# An antibody Fv against a phage protein, change by change

The surface this antibody covers on its target, a phage protein, is built from exposed strands, their adjoining loops and a short stretch of helix. It is rich in lysine and arginine, with aromatic and aliphatic side chains among the charges.

Target sequence: MVKMRTFTFYDEGAEAEENKVKTVEALSFKKAVKSFQGGTKSKQVRVEWEAKKGGLYEKIQQLPYGRSKKIGR

Starting design: VH: EVQLVESGGGLVQPGGSLRLSCVASGLTISVGDMSWVRQAPGKGLEWVSAIDDEDDDTYYSDSVKGRFTISRDSSMNTLYLQMDSLRVEDTAVYFCARGIERKPGRYSGNGLNLQYWGQGTLVTVSS VL: QSVVTQPPSVSAAPGQKVTISCSGGSFNFRYSDVSWYQQLPGTAPKLLIYDNNKRPSGIPDRFSGSKSGTSATLDITGLQTGDEADYYCGTYDTLNDTGVFGGGTKLTVL

Modelled complex:
Amino acid sequence: MVKMRTFTFYDEGAEAEENKVKTVEALSFKKAVKSFQGGTKSKQVRVEWEAKKGGLYEKIQQLPYGRSKKIGR
Amino acid sequence: EVQLVESGGGLVQPGGSLRLSCVASGLTISVGDMSWVRQAPGKGLEWVSAIDDEDDDTYYSDSVKGRFTISRDSSMNTLYLQMDSLRVEDTAVYFCARGIERKPGRYSGNGLNLQYWGQGTLVTVSS
Amino acid sequence: QSVVTQPPSVSAAPGQKVTISCSGGSFNFRYSDVSWYQQLPGTAPKLLIYDNNKRPSGIPDRFSGSKSGTSATLDITGLQTGDEADYYCGTYDTLNDTGVFGGGTKLTVL
């Protein structure tokens, strides 16, 4: 049973117009942000998604999200 | 009418394990984020862990990451904290807290808005 | 270590006003909302202010909060002896994915 959810990212800092709005299918908000952020150099993004209990959630998310433990360049 | 009751605290040796439980009555734990917050004797509040209300994503302070596991059983209206590899510095009163209920509609904040608190359970880690 | 700091103590006479700060230095409050908690001796914390400046039901309007990009404040006016307590700011650090509390401020009412 697939329970993927759609997260819409509004990236006003994206240089190309086609990259200013993107959708990501993910199992959770945390996974959606991690999936999205590799494709942008923006320092923040607005994210919208439909809450499980109904209604639209949105927030402004600072990027990069979460700290990598990998050491190296 | 609204109550969060923690249990499972006690005396344990370093390296040991404990499982804390937090049972809610008069409120539903799945309608807001749930957190564990601890307070060492004579010290301030330290946020430990949280589980979100939508996707059960889990979050941990660096001091407990890899050793503690938060989980929730919504059918039993109960929050858990499995604590492994306990250290003396984990000695504290552990509070369970539920965040402000998220209502349908737009939401644009990133807050730690802990509305309901239990009375705490004492964990003592000592030889 | 995520760092928001509070003064360790503040004091004032009954009826007066105090301001308690929550400062991050490099912490950016633009992305994070602040809550404030009162902890009376021997009790669990009590939410006073959420989402920077909102009061839950039952909290009198002599408690108020505000936030800038570099700090947040809790104002308490009309001080009463029953306001003697420890006060904490709390917030969420979206970069490190953690909740954060300040170190606490002891309020003494003379």
């Amino acid at each position: 049973m697939v329970k993927m959810r759609t997260f819409t990212f509004y990236d006003e800092g994206a240089e190309a117009e086609e990259n200013k709005v993107k959708t990501v299918e993910a199992l959770s908000f945390k996974k959606a942000v991690k999936s999205f952020q590799g494709g942008t150099k923006s320092k923040q993004v607005r994210v919208e998604w439909e809450a499980k209990k109904g209604g639209l959630y949105e927030k402004i998310q600072q990027l990069p999200y979460g700290r990598s433990k990998k050491i190296g360049r | 009418e609204v109550q969060l009751v923690e249990s499972g605290g006690g005396l344990v040796q370093p390296g040991g394990s404990l499982r804390l439980s937090c049972v809610a009555s008069g409120l539903t734990i799945s309608v807001g984020d749930m957190s564990w917050v601890r307070q060492a004797p004579g010290k301030g509040l330290e946020w430990v862990s949280a589980i979100d209300d939508e996707d059960d994503d889990t979050y941990y302070s660096d001091s407990v990451k890899g050793r503690f596991t938060i989980s929730r059983d919504s059918s039993m209206n109960t929050l858990y904290l499995q604590m492994d590899s306990l250290r003396v510095e984990d000695t504290a009163v552990y509070f369970c807290a539920r965040g402000i209920e998220r209502k349908p509609g737009r939401y644009s904040g990133n807050g730690l808005n802990l509305q309901y608190w239990g009375q705490g359970t004492l964990v003592t880690v000592s030889s | 270590q995520s760092v928001v700091t509070q003064p360790p103590s503040v004091s004032a006479a009954p009826g007066q006003k105090v301001t308690i700060s929550c400062s991050g230095g490099s912490f950016n409050f633009r992305y994070s909302d602040v809550s404030w908690y009162q902890q009376l001796p021997g009790t669990a914390p009590k939410l006073l202010i959420y989402d920077n400046n909102k009061r839950p039901s039952g909290i009198p309007d002599r408690f108020s909060g505000s936030k800038s990009g570099t700090s947040a404040t809790l104002d308490i006016t009309g001080l009463q002896t029953g306001d003697e307590a420890d006060y904490y700011c709390g917030t969420y650090d979206t970069l490190n994915d953690t909740g954060v509390f300040g170190g606490g401020t002891k309020l003494t009412v003379l």

All structures and binding outcomes described here are computational estimates, and none has been measured. Binder residues carry the label HC (heavy chain) or LC (light chain), and unlabelled residues belong to the target. Numbering runs sequentially along each chain and follows no antibody scheme.

At the start, the acidic CDR-H2 loop faces target Arg5, Lys30, Lys52 and Lys53. CDR-H3 runs along the strand from Leu56 to Ile60, and the light chain reaches Gln44, Gln62 and Tyr65.

## Step 1: Glycine in place of HC Arg102

Glycine in place of HC Arg102 is predicted to be deleterious. The arginine's backbone hydrogen-bonds to target Lys53, whereas the glycine variant cannot be placed with confidence. Added flexibility in CDR-H3 may be responsible, but there are no reliable contacts to show it.

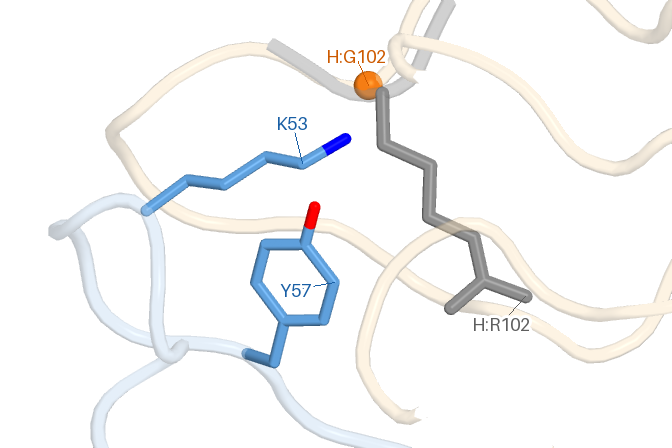
Glycine in place of HC Arg102 near target Lys53 and Tyr57, with the old side chain gray, the new residue orange and the target blue. These views use one predicted model apiece and draw its polar contacts as dashes; the description keeps to bonds found in a majority of the models.

## Step 2: Serine in place of HC Gly105

With serine in place of HC Gly105, predicted binding is weaker. Glycine grazes the target from Gly54 to Tyr57, and serine grazes only Leu56 and Tyr57. LC Asn96 gains a hydrogen bond to Ser68, but those from HC Asp57 to Lys30 and HC Arg102 to Lys53 disappear, suggesting that even a small side chain disturbs the fit.

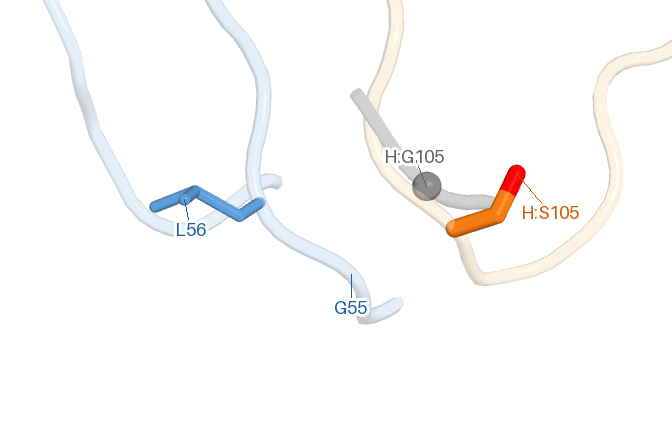
Serine in place of HC Gly105, with target Gly55 and Leu56.

## Step 3: Phenylalanine in place of LC Tyr31

Phenylalanine in place of LC Tyr31 is predicted to be neutral, so the starting design remains the running best. The ring still rests against target Gln44, Ile60 and Gln62. The hydrogen bond to Gln44 leaves with the hydroxyl and apparently contributes little.

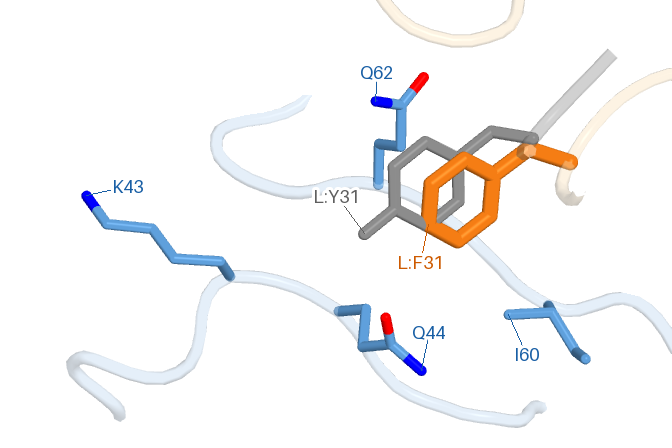
Phenylalanine in place of LC Tyr31, with target Gln44, Ile60 and Gln62.

## Step 4: Leucine in place of HC Gly109

Leucine in place of HC Gly109 is predicted to be beneficial and is carried forward. Where glycine only brushes Lys59, leucine lies against Trp49, Tyr57 and Lys59, and its backbone hydrogen-bonds to that of Glu58. Nearby, HC Gly105 pairs with the Leu56 backbone and HC Asp53 bonds to Tyr57. Covering this nonpolar patch probably also settles the loop along the strand.

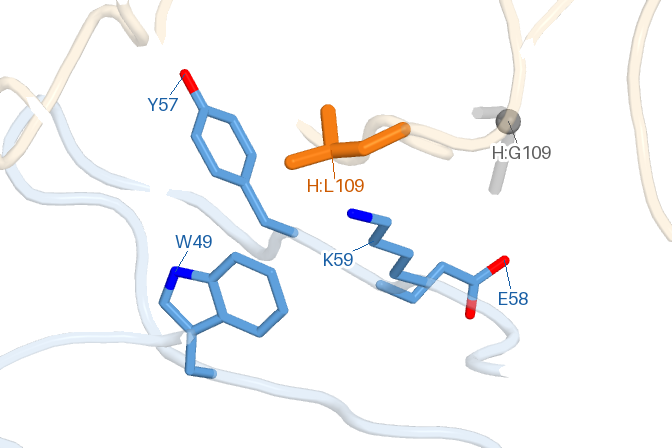
Leucine in place of HC Gly109, with target Trp49, Tyr57, Glu58 and Lys59.

## Step 5: Phenylalanine in place of HC Leu109, alanine in place of LC Tyr92

Phenylalanine at HC 109 with alanine at LC 92 draws level with the running best in the prediction and is not kept. The leucine's contacts and the tyrosine's packing against Lys59 vanish, and neither replacement engages the target consistently. The binder shifts, and new contacts, including a salt bridge from HC Glu101 to Lys53, may compensate.

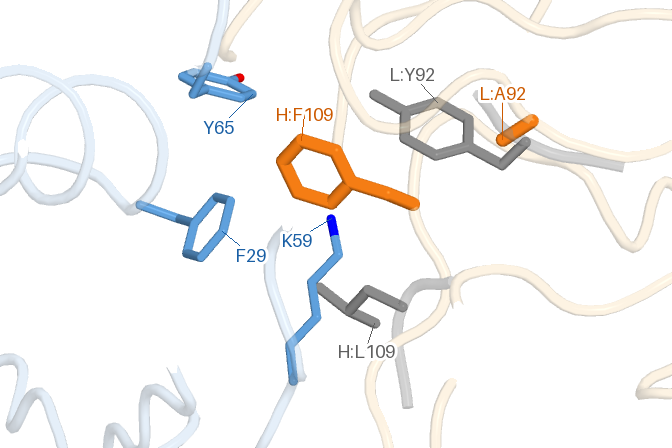
Phenylalanine at HC 109 and alanine at LC 92, with target Phe29, Lys59 and Tyr65 and the old binder overlaid on the new pose.

## Step 6: Valine in place of HC Arg102

Valine in place of HC Arg102 comes out behind in the prediction. In the running best, arginine leans on target Tyr57, while valine only skims Lys53. A short, branched side chain seems to lack the necessary reach.

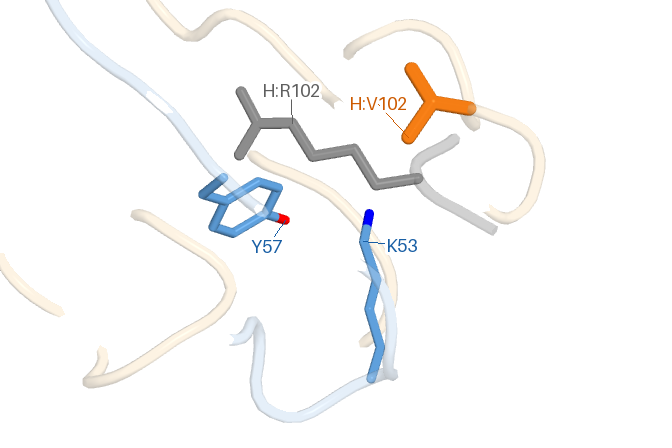
Valine in place of HC Arg102, with target Lys53 and Tyr57.

## Step 7: Valine in place of HC Gly105

Valine in place of HC Gly105 is predicted to be strongly deleterious. The backbone hydrogen bond with Leu56 survives, but that with Gly54 is lost. As with serine, a side chain may hinder a close approach or a backbone conformation that glycine allows.

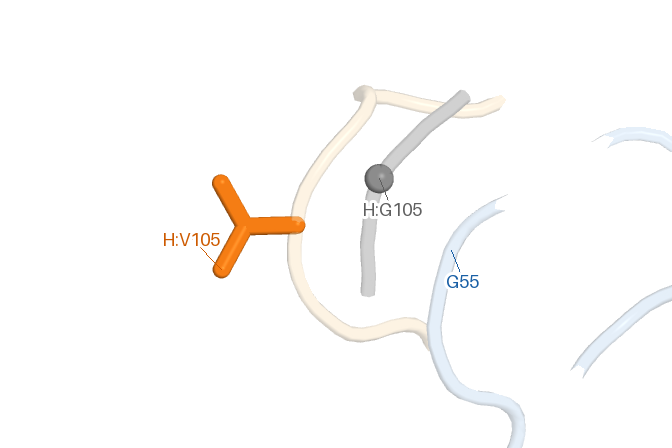
Valine in place of HC Gly105, with target Gly55.

## Step 8: Arginine in place of HC Leu109, glycine in place of HC Asn110

Predicted binding is much weaker with arginine at HC 109 and glycine at HC 110. Arginine retains the leucine's contacts, but glycine gives up the asparagine's packing against Lys59 and Ile60 and its hydrogen bond to the Ile60 backbone. That loss and the new positive charge beside Lys59 are both plausible costs, and this step cannot separate them.

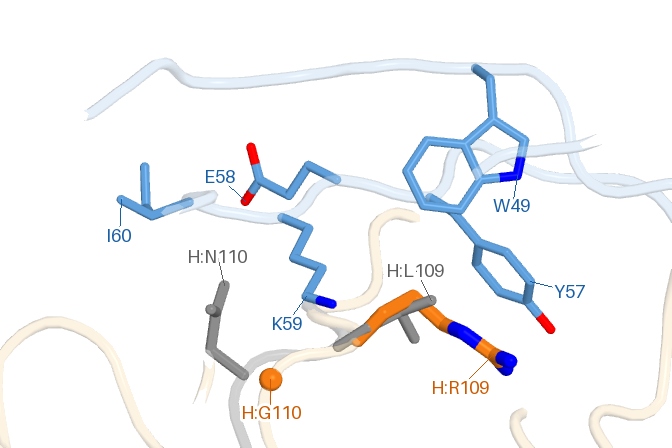
Arginine at HC 109 and glycine at HC 110, with target Trp49, Tyr57, Lys59 and Ile60.

## Step 9: Aspartate in place of HC Glu54

Aspartate in place of HC Glu54 comes out ahead in the prediction and joins HC Leu109 in the running best. The shorter acid makes less contact with Lys52, yet keeps the salt bridge to Arg5 and the hydrogen bonds to Trp49 and the Lys52 backbone. HC Asp55 and HC Asp57 gain bonds to the backbones of Phe29 and Lys30, respectively, suggesting that CDR-H2 sits more snugly.

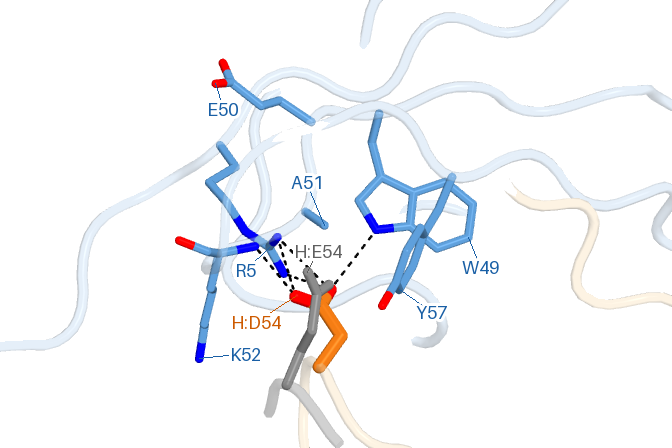
Aspartate in place of HC Glu54, with target Arg5, Trp49, Ala51, Lys52 and Tyr57.

## Step 10: Isoleucine in place of HC Asp54, aspartate in place of HC Pro104

Together, isoleucine at HC 54 and aspartate at HC 104 are predicted to be neutral and are not retained. Isoleucine trades the acid's polar bonds for packing against Phe29, Trp49 and Lys59. The proline lightly touches Lys53 and Gly54, and its replacement finds no lasting partner. The binder repositions, so a new salt bridge from HC Asp57 to Lys69 may offset those lost at Arg5.

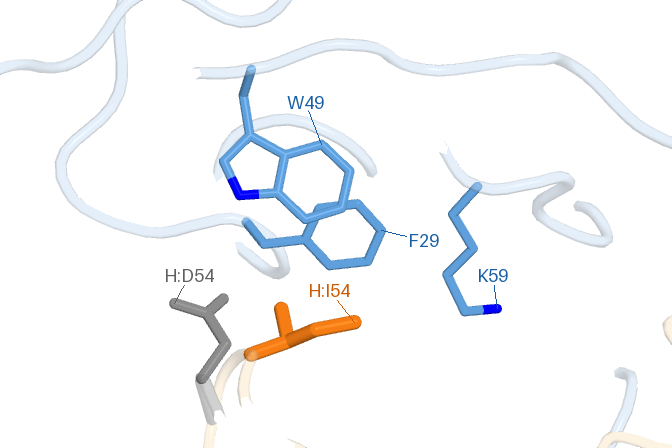
Isoleucine in place of HC Asp54, with target Phe29, Trp49 and Lys59 and the old binder overlaid on the new pose.

## Step 11: Isoleucine in place of HC Asp53

Isoleucine in place of HC Asp53 falls far behind in the prediction. Aspartate forms a salt bridge with Lys53 and a hydrogen bond with Tyr57, whereas isoleucine scarcely reaches Tyr57. Lys53 also loses its bonds to the backbones of HC Val31 and HC Arg102, so the acid probably holds this lysine within a wider network.

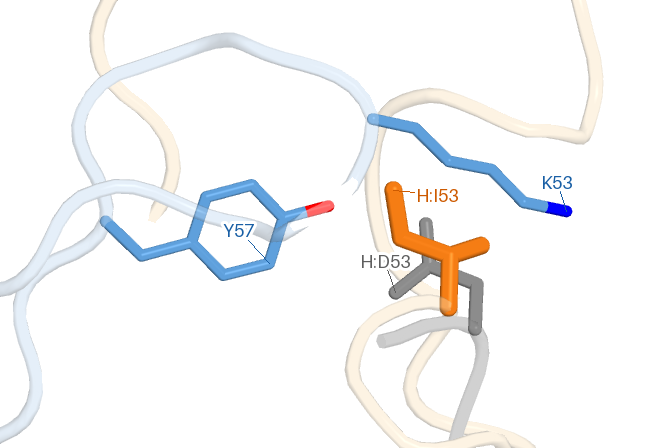
Isoleucine in place of HC Asp53, with target Lys53 and Tyr57.

## Step 12: Phenylalanine in place of HC Leu109

On its own, phenylalanine in place of HC Leu109 makes predicted binding much weaker. The ring still meets Tyr57 and Lys59 but misses Trp49, and LC Tyr92 no longer packs against Lys59. It probably fits this pose poorly. The neutral result in step 5 involves a second change and a different pose.

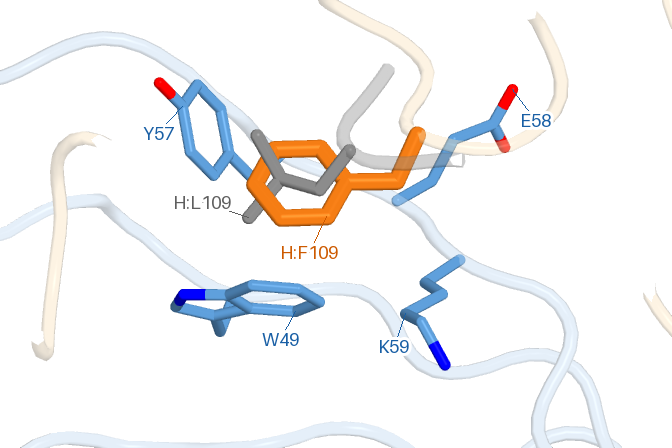
Phenylalanine in place of HC Leu109, with target Trp49, Tyr57, Glu58 and Lys59.

## Step 13: Phenylalanine in place of HC Tyr107, valine in place of HC Leu109

Phenylalanine at HC 107 combined with valine at HC 109 is predicted to be deleterious. Phenylalanine preserves the tyrosine's backbone bonds to Leu56 and Glu58 and its contact with Tyr57. Valine keeps most of the leucine's contacts but falls short of Trp49. That gap is a plausible cause, although neither change is tested alone.

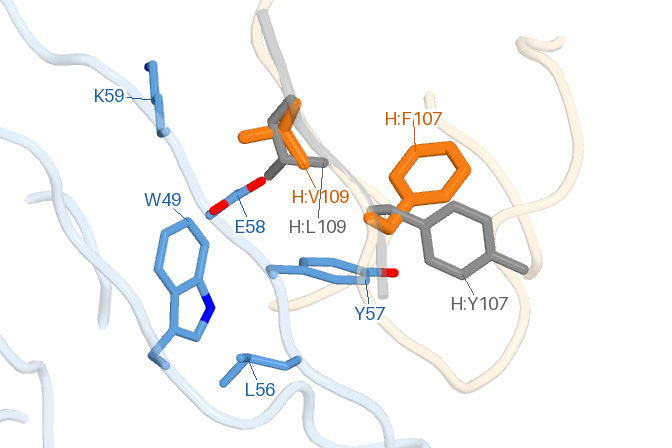
Phenylalanine at HC 107 and valine at HC 109, with target Trp49 and Leu56 through Lys59.

## Step 14: Tryptophan in place of HC Asp53

With tryptophan in place of HC Asp53, predicted binding is weaker. The indole lies against Ala51, Lys53 and Tyr57, but the salt bridge to Lys53 is gone, as is that from HC Asp55 to Arg5. Its packing may repay part of the lost charge pairing, which would explain a milder setback than with isoleucine.

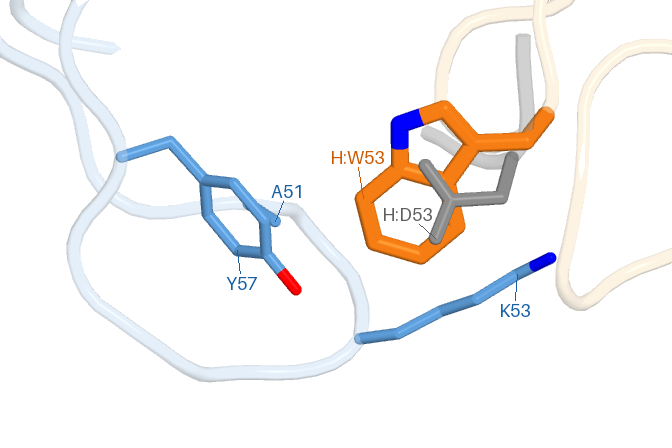
Tryptophan in place of HC Asp53, with target Ala51, Lys53 and Tyr57.

## Step 15: Tryptophan in place of HC Tyr107

Tryptophan in place of HC Tyr107 comes out behind in the prediction. Its contacts with Leu56, Tyr57 and Glu58 match the tyrosine's and do not explain the result. The effect may be indirect, since HC Asp57 loses its bond to the Lys30 backbone and LC Tyr92 its packing against Lys59.

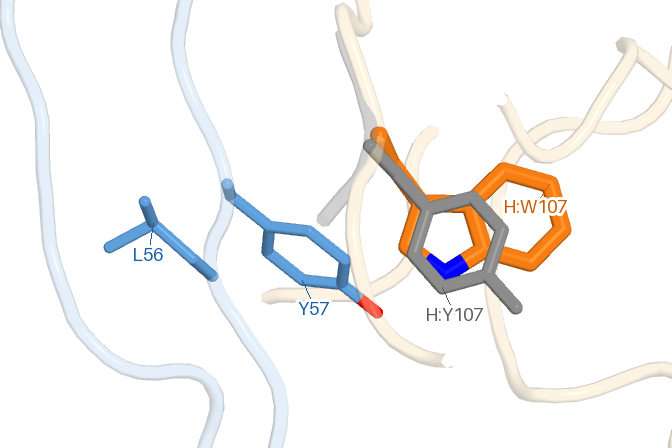
Tryptophan in place of HC Tyr107, with target Leu56 and Tyr57.

## Step 16: Glutamate in place of LC Tyr92, phenylalanine in place of LC Leu95

Glutamate at LC 92 with phenylalanine at LC 95 is predicted to be beneficial, and both enter the running best. Glutamate replaces the tyrosine's hydrogen bond and packing at Lys59 with a salt bridge. Where leucine meets only Gln62, phenylalanine also covers Leu63 and Arg67, and its backbone bonds to Gln61 and Gly66. LC Thr94 and LC Asn96 gain backbone bonds too. Charge pairing and broader packing may both help, so the credit belongs to the pair.

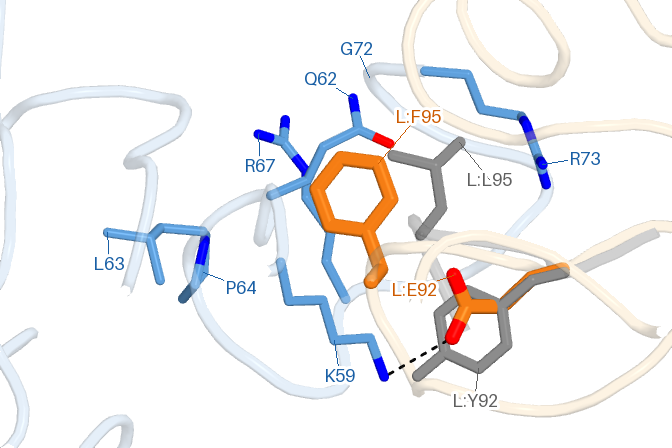
Glutamate at LC 92 and phenylalanine at LC 95, with target Lys59, Gln62, Leu63 and Arg67 and the old binder overlaid on the new pose.

## Step 17: Asparagine in place of LC Asp97

Asparagine in place of LC Asp97 leaves predicted binding about the same and is not kept. A salt bridge and packing at Lys59 give way to a hydrogen bond with Gln61. With LC Glu92 already pairing with that lysine, another acid may be dispensable.

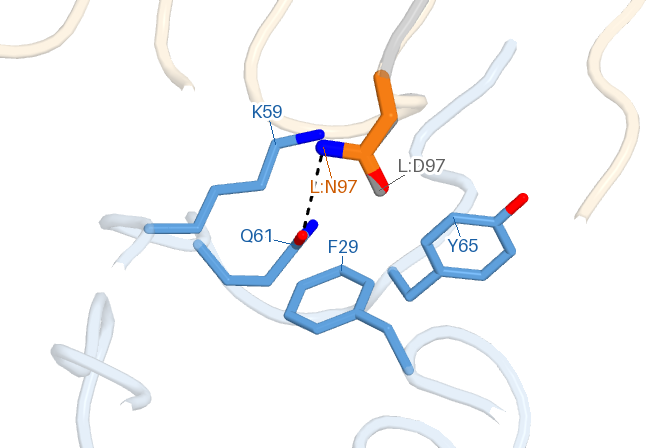
Asparagine in place of LC Asp97, with target Phe29, Lys59, Gln61 and Tyr65.

## Step 18: Phenylalanine in place of HC Gly105, isoleucine in place of HC Arg106

Phenylalanine at HC 105 with isoleucine at HC 106 is predicted to be deleterious. Both positions stay in contact with Leu56. Removing the arginine relieves a close approach to the like-charged Arg46 but sacrifices salt bridges to Glu48 and Glu58. Losing those bridges, the glycine or both could account for the outcome.

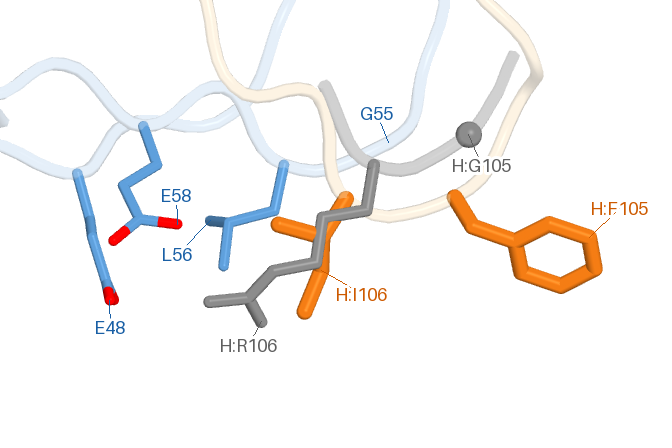
Phenylalanine at HC 105 and isoleucine at HC 106, with target Glu48, Gly55, Leu56 and Glu58.

## The final design

The best design overall is that of step 16, which comes out far ahead of the start in the prediction and has a confidently modelled interface. Its new residues are HC Asp54, HC Leu109, LC Glu92 and LC Phe95.

Final design: VH: EVQLVESGGGLVQPGGSLRLSCVASGLTISVGDMSWVRQAPGKGLEWVSAIDDDDDDTYYSDSVKGRFTISRDSSMNTLYLQMDSLRVEDTAVYFCARGIERKPGRYSLNGLNLQYWGQGTLVTVSS VL: QSVVTQPPSVSAAPGQKVTISCSGGSFNFRYSDVSWYQQLPGTAPKLLIYDNNKRPSGIPDRFSGSKSGTSATLDITGLQTGDEADYYCGTEDTFNDTGVFGGGTKLTVL

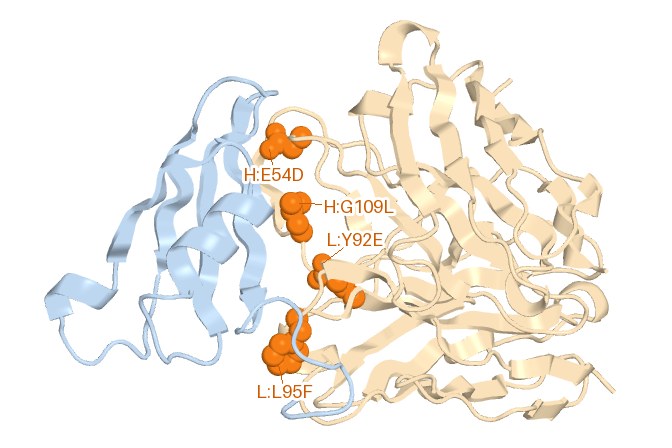
The whole final complex, with the target pale blue, the binder pale orange and side chains that differ from the start as orange spheres.

## What this target wants from a binder

The predictions favor acids opposite the target's basic residues: HC Asp53 at Lys53, HC Asp54 and HC Asp55 at Arg5, and an acidic CDR-L3 at Lys59. At HC 54 they prefer aspartate to the longer glutamate. LC Glu92 is favored jointly with an aromatic ring at LC 95 that spans Gln62, Leu63 and Arg67.

Along the strand from Leu56 to Ile60, they favor a CDR-H3 that pairs backbone to backbone, with glycine at HC 105, tyrosine at HC 107 and a leucine at HC 109 that reaches Trp49. Arginine is preferred at HC 102. HC Arg106 and HC Asn110 also appear worth keeping, though each is replaced only alongside another change.

The predictions argue against removing the acid at HC 53, shortening HC 102, adding a side chain at HC 105, enlarging HC 107 or exchanging the leucine at HC 109. They are largely indifferent to the hydroxyl of LC Tyr31 and, with LC Glu92 present, to the charge of LC Asp97.